Substitutions in a nanobody against a DUF336 protein

The target was a DUF336-domain-containing protein from Mucorales, or possibly one domain of it: MAVQEAQKLLEKIEEQEQRLQFDTFSSQDALEIGQLILKHVQNDHGNRPVAIDITANGMCVFRFAMDGTSPDNEAWIKRKSNTVNRFRHSSYWMGNSLIVKGRTLEQGSFISEYDYATHGGSFPLHVKNVGMIGTITVTGLKQWEDHGVIVASLEEYLTSK

The starting nanobody, numbered sequentially along its chain, was: QVQLVESGGGLVQTGDSLRLSCAASGRTYSLYAMGWFRQAPGKERELVAAILFETGSEYYADFAKGRFTISRDNAKNMLYLRMSSLKPEDTAVYYCAASDREDIELSPSGFDYWGQGTQVTVSS

Predicted structure:
Amino acid sequence: MAVQEAQKLLEKIEEQEQRLQFDTFSSQDALEIGQLILKHVQNDHGNRPVAIDITANGMCVFRFAMDGTSPDNEAWIKRKSNTVNRFRHSSYWMGNSLIVKGRTLEQGSFISEYDYATHGGSFPLHVKNVGMIGTITVTGLKQWEDHGVIVASLEEYLTSK
Amino acid sequence: QVQLVESGGGLVQTGDSLRLSCAASGRTYSLYAMGWFRQAPGKERELVAAILFETGSEYYADFAKGRFTISRDNAKNMLYLRMSSLKPEDTAVYYCAASDREDIELSPSGFDYWGQGTQVTVSS
């Protein structure tokens, strides 16, 4: 059951990663995506507190932490985004890939869960014909909700452009 | 702390349809799954159907496939079981159940929150 559910999620997440890419990306896009994430948290997740980071080309271009978050959320942002930067897949993809393989992160890659998290909530910031240039990261909800609010915001933003 | 209240049970005839409802309240955002179980006299509780919140996957016992449909209204915190083509062997107390465990088992031991049950009786 767990492997079957994880396999379903991998296929879904791979489709999301392939499709949800930018033609171009600027700091204005980051601001608008960050605001859409907050809107979706308010509308769909009871305005539960989240922290958001969008980093492009090594620089934070959007950061917001709602009241009710803490420095622990900062650590989650770093650990989730480290996974995306190293493995070039969303952190949600990585967690499900480990379930399918029957391995822990340490067993598969000789790295510590102290520095990397394979929980959903960090997503590749990808520009077509360039590659991955950064990450979009949310922490504070359940892992599929952190992942889902990024996807929903990208769906909305990229369809309206 | 999640509270579950079932409704919609009753006496029906073979071949009839019936819809059970379950209202969830409390810390419903903590839940990973909800399901329906049933218990006939002298028998153990058995899974009827469940829905996993992360994937939306629906699981059905063999006797329920093709006849029963589980569904969820997240905005209203409601779980439903639409039962059709009912048979006398479907007679049981039906329980709504919920789990806040990330590693969900689709057996009675995998669920920690239970309703009081609603009786469904199917006559010949």

All structures were computed, and every gain, loss or tie in binding was a prediction rather than a measurement.

Step 1. We begin with Y32H and I104Q. The binder's Tyr32, in CDR1, lay against target Lys142 and Trp144, while Ile104, in CDR3, only grazed target Met1. Predicted binding was far weaker, and the variant had no reliable placement. Losing hydrophobic surface at either site could have been responsible.

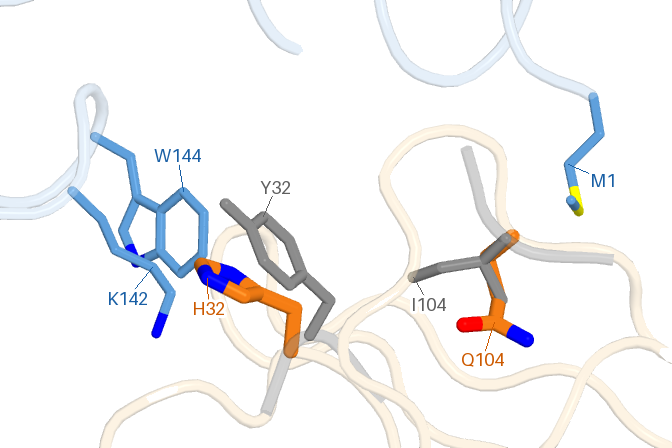
Y32H and I104Q near target Met1, Lys142 and Trp144, with old side chains gray, new ones orange and target residues blue. Here and below, any dashes link polar atoms that lie close in one sampled model; a bond that most other predictions lack is treated as absent in the text.

Step 2. Next came T55I, in CDR2. Thr55 hydrogen-bonded to target Glu5 and rested against both it and Leu9. The result was much weaker predicted binding, with no dependable pose. Isoleucine kept threonine's branching but added bulk and removed the hydroxyl, probably leaving the Glu5 carboxylate short of a partner.

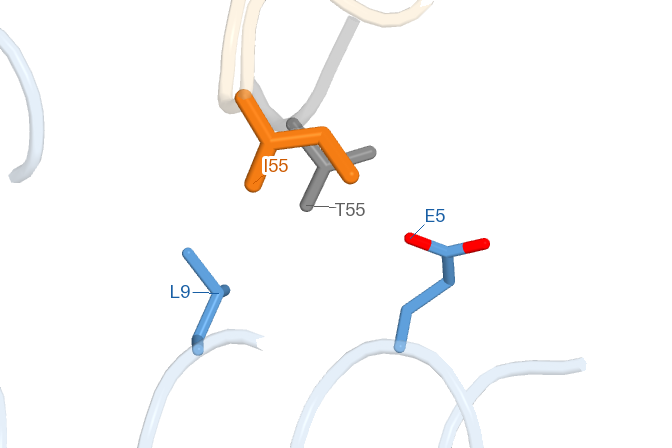
T55I beside target Glu5 and Leu9.

Step 3. L52V and E54V changed CDR2 together. Leu52 leaned on target Glu5, and Glu54 touched target Leu9, Tyr92 and Trp144, hydrogen-bonding to Tyr92. Predicted binding became far weaker, and the pose was uncertain. Valine was shorter than either residue and had no side-chain hydrogen bond to offer, though neither substitution could be blamed alone.

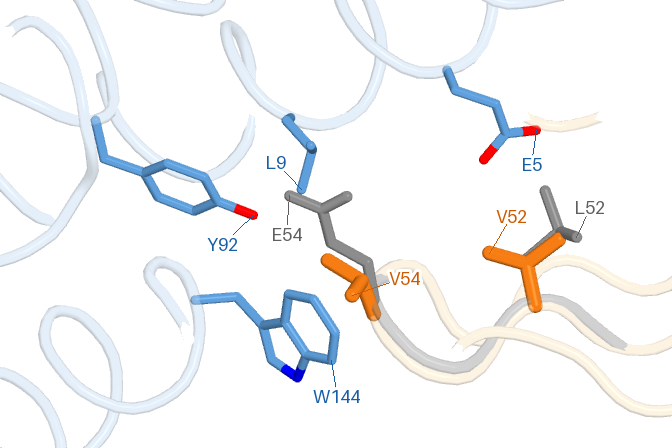
L52V and E54V with target Glu5, Leu9, Tyr92 and Trp144.

Step 4. D112N swapped an acid for its amide at a CDR3 position with no lasting target contact. Predicted binding was stronger, and this variant became the current lead. Asn112 also stayed clear of the target, so contacts did not explain the gain. An effect on charge or loop shape was possible.

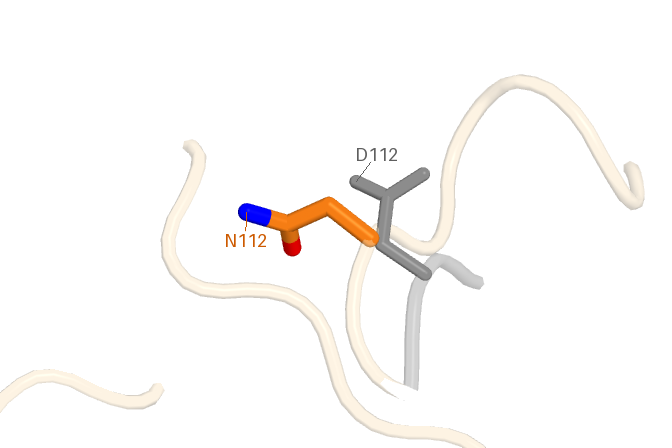
D112N, with no target residue close enough to show.

Step 5. Back in CDR1, Y32R was paired with A33S. Tyr32 sat against target Lys142 and Trp144, and Ala33 had no regular partner. Predicted binding was about the same, so the current lead stayed. In a shifted pose, Arg32 touched only Trp144 and Ser33 remained uninvolved. Binder Tyr29 gained target His45 and Gly46, but the backbones of Tyr29 and Ser30 lost hydrogen bonds to Lys142, and binder Arg27 approached the like-charged target Arg48. Gains and losses apparently cancelled.

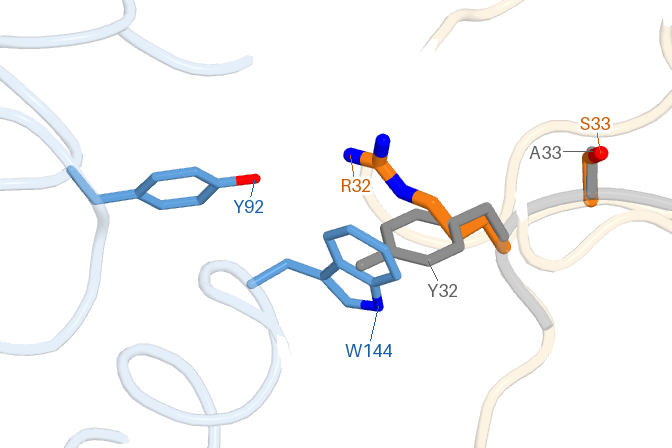
Y32R and A33S near target Tyr92 and Trp144.

Step 6. T55F put an aromatic ring in place of the threonine that hydrogen-bonded to target Glu5 and touched Leu9. Much weaker predicted binding followed, without a trustworthy pose. Like isoleucine, phenylalanine was larger and had no donor for the glutamate, and either feature could have mattered.

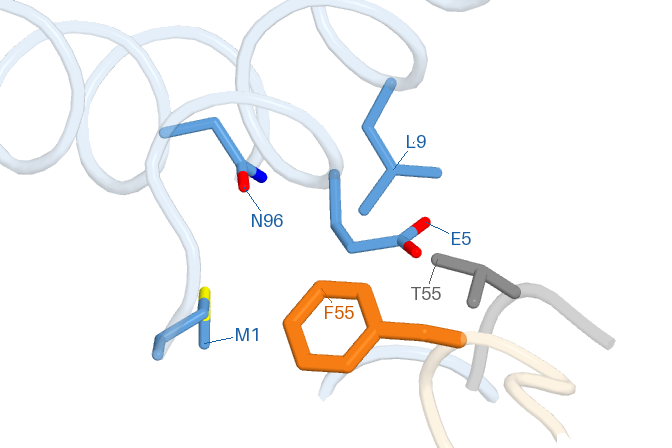
T55F among target Met1, Glu5, Leu9 and Asn96.

Step 7. T55Y offered a ring bearing a hydroxyl at that same contact with target Glu5 and Leu9. Predicted binding was far weaker, and the nanobody could not be placed with confidence. A hydroxyl as such was therefore not enough. Presumably it had to sit close to the backbone, on a small side chain.

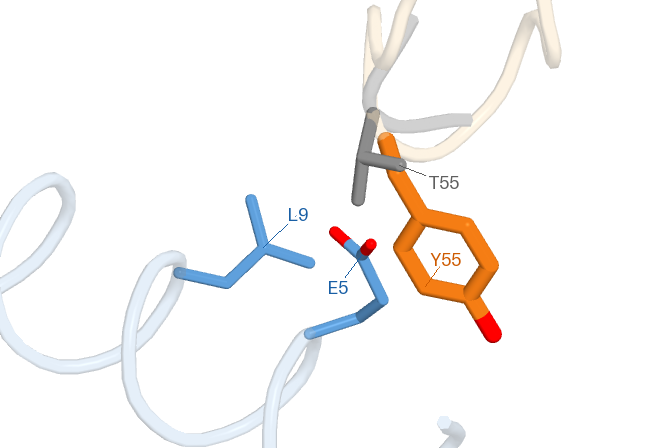
T55Y next to target Glu5 and Leu9.

Step 8. Now Y32R came with E105D. Tyr32 contacted target Lys142 and Trp144, while Glu105, in CDR3, had no persistent contact. The pair gave stronger predicted binding and was carried into the current lead alongside D112N. The pose moved, with Arg32 lying against Trp144 and hydrogen-bonding to target Tyr92, and Asp105 just brushing target Met1. Binder Tyr29 picked up target His45 and Gly46, and Ser30 hydrogen-bonded to target Arg48. The two backbone bonds to Lys142 disappeared, as did Thr55's packing against target Glu5. The bonds to Tyr92 and Arg48, not seen in step 5, may have tipped the balance, but neither substitution was isolated.

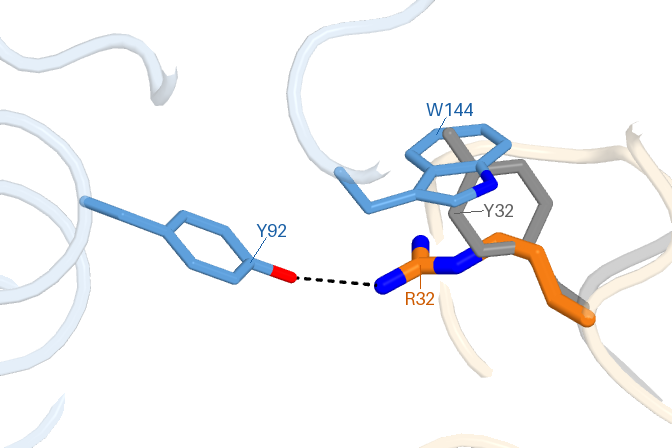
Y32R with target Tyr92 and Trp144.

Step 9. Y29K and S30R added two positive charges to CDR1. Tyr29 covered target His45, Gly46 and Arg48, and Ser30 hydrogen-bonded to target Arg48 and Glu145. Predicted binding came out far weaker. Lys29 touched only target Asp44, while Arg30 formed a salt bridge with Glu145 but sat close to Arg48. Binder Ile104 also lost target Met1 and Glu5. Repulsion and lost packing seemingly outweighed the new ion pair.

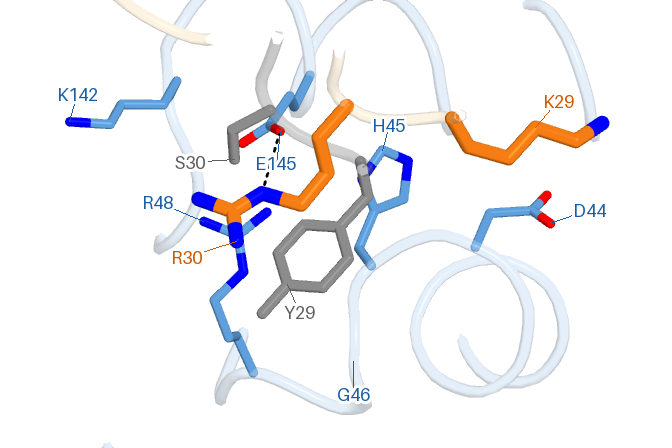
Y29K and S30R near target Asp44, His45, Gly46, Arg48, Lys142 and Glu145.

Step 10. R32M and D105I made two positions hydrophobic. Arg32 hydrogen-bonded to target Tyr92 and lay on Trp144, and Asp105 skimmed target Met1. This made predicted binding much weaker. Met32 touched Lys142 and Trp144 without the Tyr92 bond, and Ile105 still hardly reached Met1. Binder Thr55 regained packing on target Glu5, but Tyr29 left target His45 and Gly46, and Ser30 lost target Arg48. The CDR1 arrangement from step 8 had come undone, a likely cause.

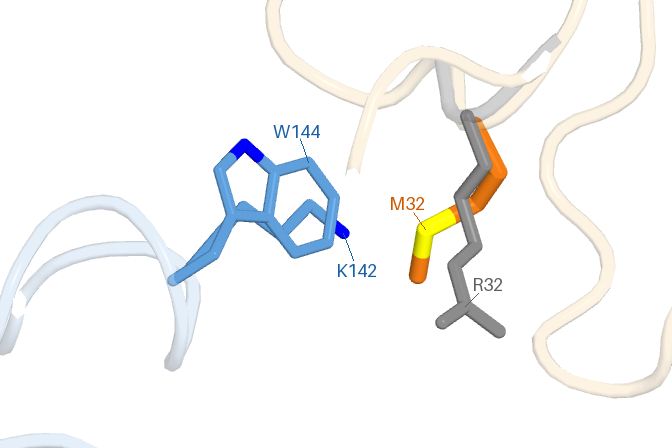
R32M beside target Lys142 and Trp144.

Step 11. Y29S and R32F removed one ring from CDR1 and introduced another. Tyr29 had rested on target His45, Gly46 and Arg48, and Arg32 had engaged target Tyr92 and Trp144. Predicted binding was weaker. The pose shifted, leaving Ser29 against Arg48 with a backbone bond to target Lys142, and Phe32 against Lys142 and Trp144. Binder Ser30 lost its bonds to target Arg48 and Glu145, and Glu54 its backbone bond to target Lys12. Aromatic packing apparently could not replace that polar network.

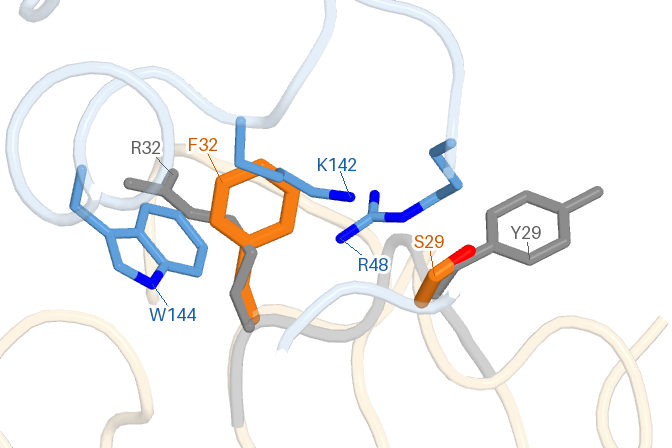
Y29S and R32F with target Arg48, Lys142 and Trp144.

Step 12. We return to CDR2 with E54Y and Y59F. Glu54 touched target Leu9 and hydrogen-bonded to Tyr92 and, through the backbone, Lys12. Tyr59 lay on target Met1 and Glu5, hydrogen-bonding to the latter. Predicted binding was far weaker, and no convincing pose emerged. Replacing the carboxylate with a bulky ring, deleting the Tyr59 hydroxyl, or both could have done it.

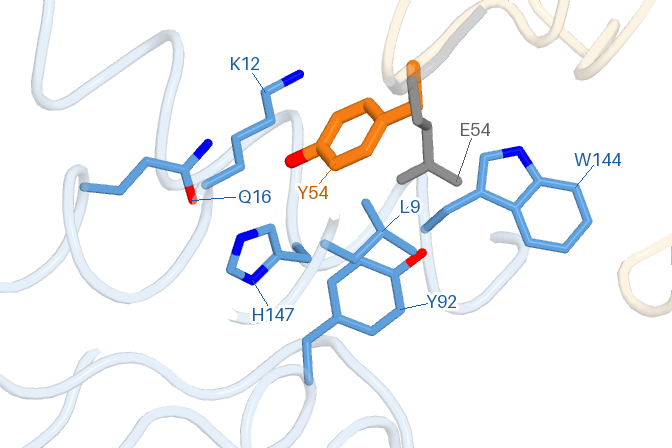
E54Y among target Leu9, Lys12, Gln16, Tyr92, Trp144 and His147.

Step 13. R32M was then tried alone, replacing the arginine that met target Tyr92 and Trp144. On its own it gave far weaker predicted binding. Met32 settled against Lys142 and Trp144, and the changes at binder Tyr29, Ser30 and Thr55 repeated those of step 10. D105I had thus not been needed for that decline. Arginine's hydrogen bond to Tyr92 probably helped position the whole loop.

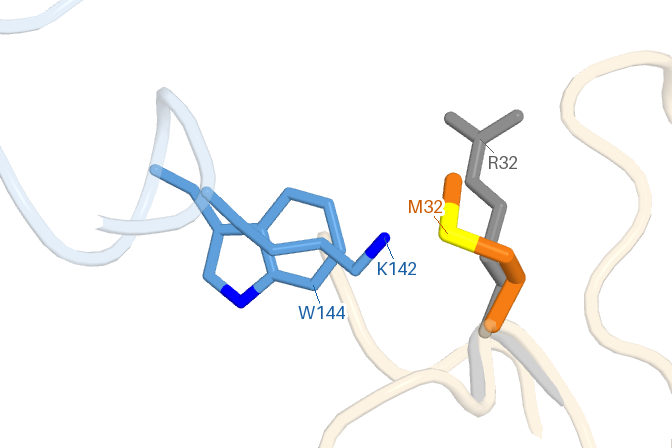
R32M near target Lys142 and Trp144.

Step 14. R32N and I104V shortened two side chains. Arg32 reached target Tyr92 and Trp144, and Ile104 touched target Met1 and Glu5. Weaker predicted binding resulted. In a shifted pose, Asn32 kept Trp144 but hydrogen-bonded to target Lys142, and Val104 kept only Met1. Binder Ser30 traded target Arg48 for a backbone bond to Lys142, Tyr29 lost target His45 and Gly46, and Thr55 packed on Glu5 again. Asparagine was perhaps too short to reach Tyr92, although the smaller valine may have contributed.

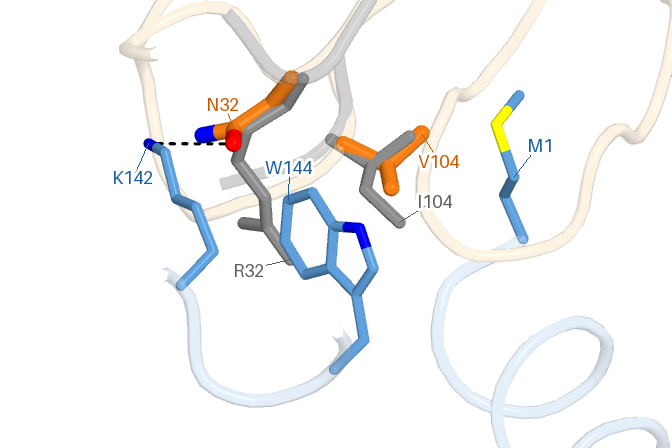
R32N and I104V with target Met1, Lys142 and Trp144.

Step 15. G56E added an acidic side chain in CDR2, where glycine had no sustained contact with the target. Predicted binding grew stronger, and Glu56 joined the current lead. It had no steady partner either, but over in CDR3, Glu102 now packed against target Gln143. The benefit seemed indirect, and the contacts did not reveal how it arose.

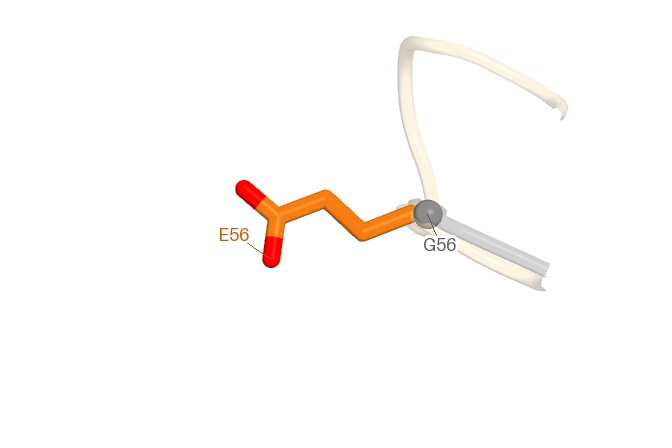
G56E, with no target residue within drawing range.

Step 16. S99G removed a CDR3 side chain that did not regularly touch the target. Predicted binding was essentially unchanged, and the current lead kept its serine. Gly99 made no stable contact either, suggesting that this side chain mattered little to the interface.

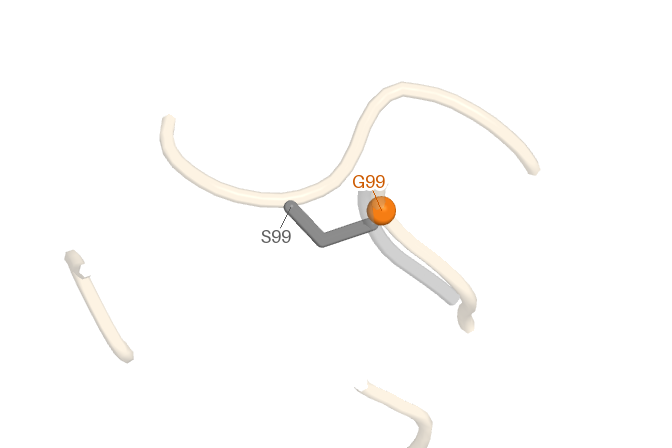
S99G, with no target residue near enough to draw.

Step 17. Y59K placed a lysine where Tyr59 packed against target Met1 and Glu5 and hydrogen-bonded to Glu5. Predicted binding turned far weaker, with no reliable pose. A positive charge might in principle have paired with the glutamate, but flexible lysine probably could not supply the flat surface and fixed hydroxyl of tyrosine.

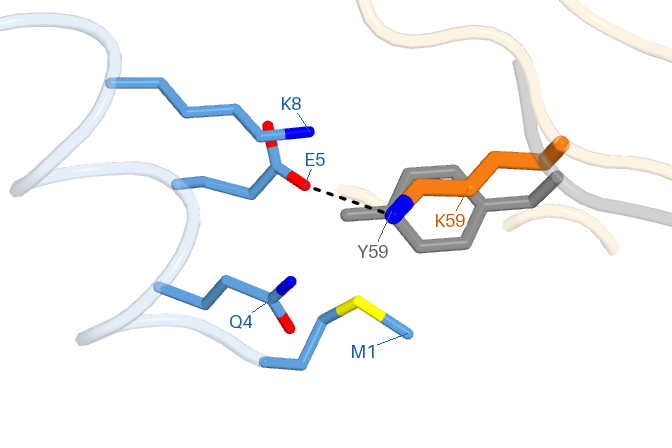
Y59K near target Met1, Gln4, Glu5 and Lys8.

Step 18. T55V exchanged a hydroxyl for a methyl group. In the current lead, Thr55 hydrogen-bonded to target Glu5 and touched Lys8 and Leu9. Here predicted binding was far weaker, and the pose was again doubtful. Because valine nearly matches threonine in shape, this was the clearest sign that the hydroxyl itself mattered.

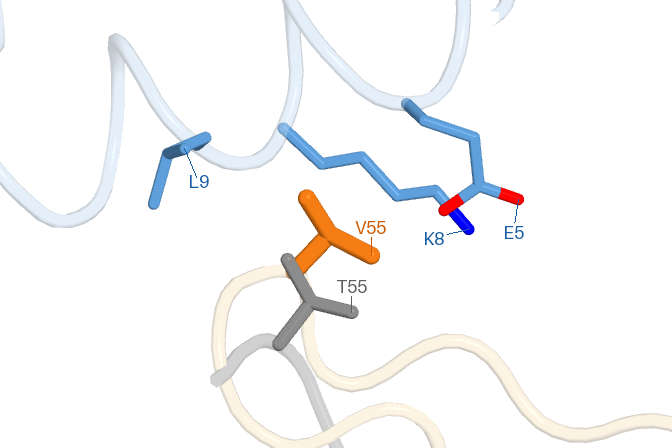
T55V with target Glu5, Lys8 and Leu9.

The best design overall was the one from step 15, carrying Y32R, G56E, E105D and D112N. It had a confidently modelled interface and far stronger predicted binding than the start.

Its sequence was: QVQLVESGGGLVQTGDSLRLSCAASGRTYSLRAMGWFRQAPGKERELVAAILFETESEYYADFAKGRFTISRDNAKNMLYLRMSSLKPEDTAVYYCAASDREDIDLSPSGFNYWGQGTQVTVSS

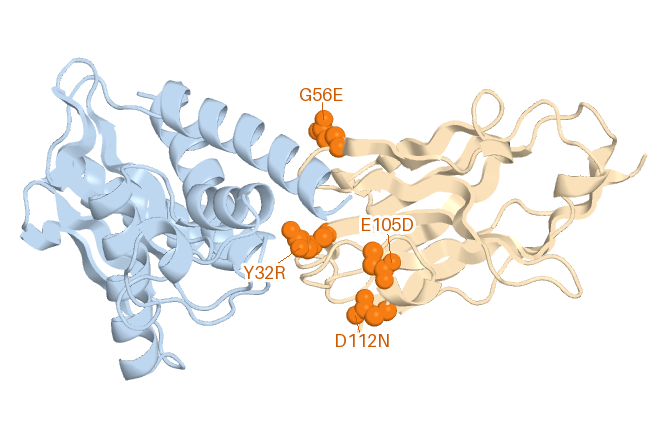
The final complex, with the target pale blue, the binder pale orange and side chains that differ from the start as orange spheres.

So what did this target want? At its N-terminal helix, the predictions favored hydroxyls gathered around Glu5, supplied by binder Thr55, Ser57 and Tyr59. Position 55 needed to stay small and polar, and position 59 preferred tyrosine to lysine. Binder Leu52, Ile104 and Leu106 added packing around target Met1 and Glu5, while Glu54 linked target Leu9, Lys12, Tyr92 and Trp144, though these residues were changed only in pairs or not at all.

In CDR1, the predictions favored a long hydrogen-bond donor, Arg32, spanning target Trp144 and Tyr92. It worked alongside the Tyr29 ring on target His45, Gly46 and Arg48, and a small Ser30 bonding to target Arg48 and Glu145. In CDR3, Glu102 hydrogen-bonded to target Gln143, and away from direct contact, Glu56 and Asn112 were preferred. The predictions argued against stripping hydroxyls from around Glu5, enlarging position 55, trading Arg32 for a hydrophobic residue, and crowding positive charge beside target Arg48.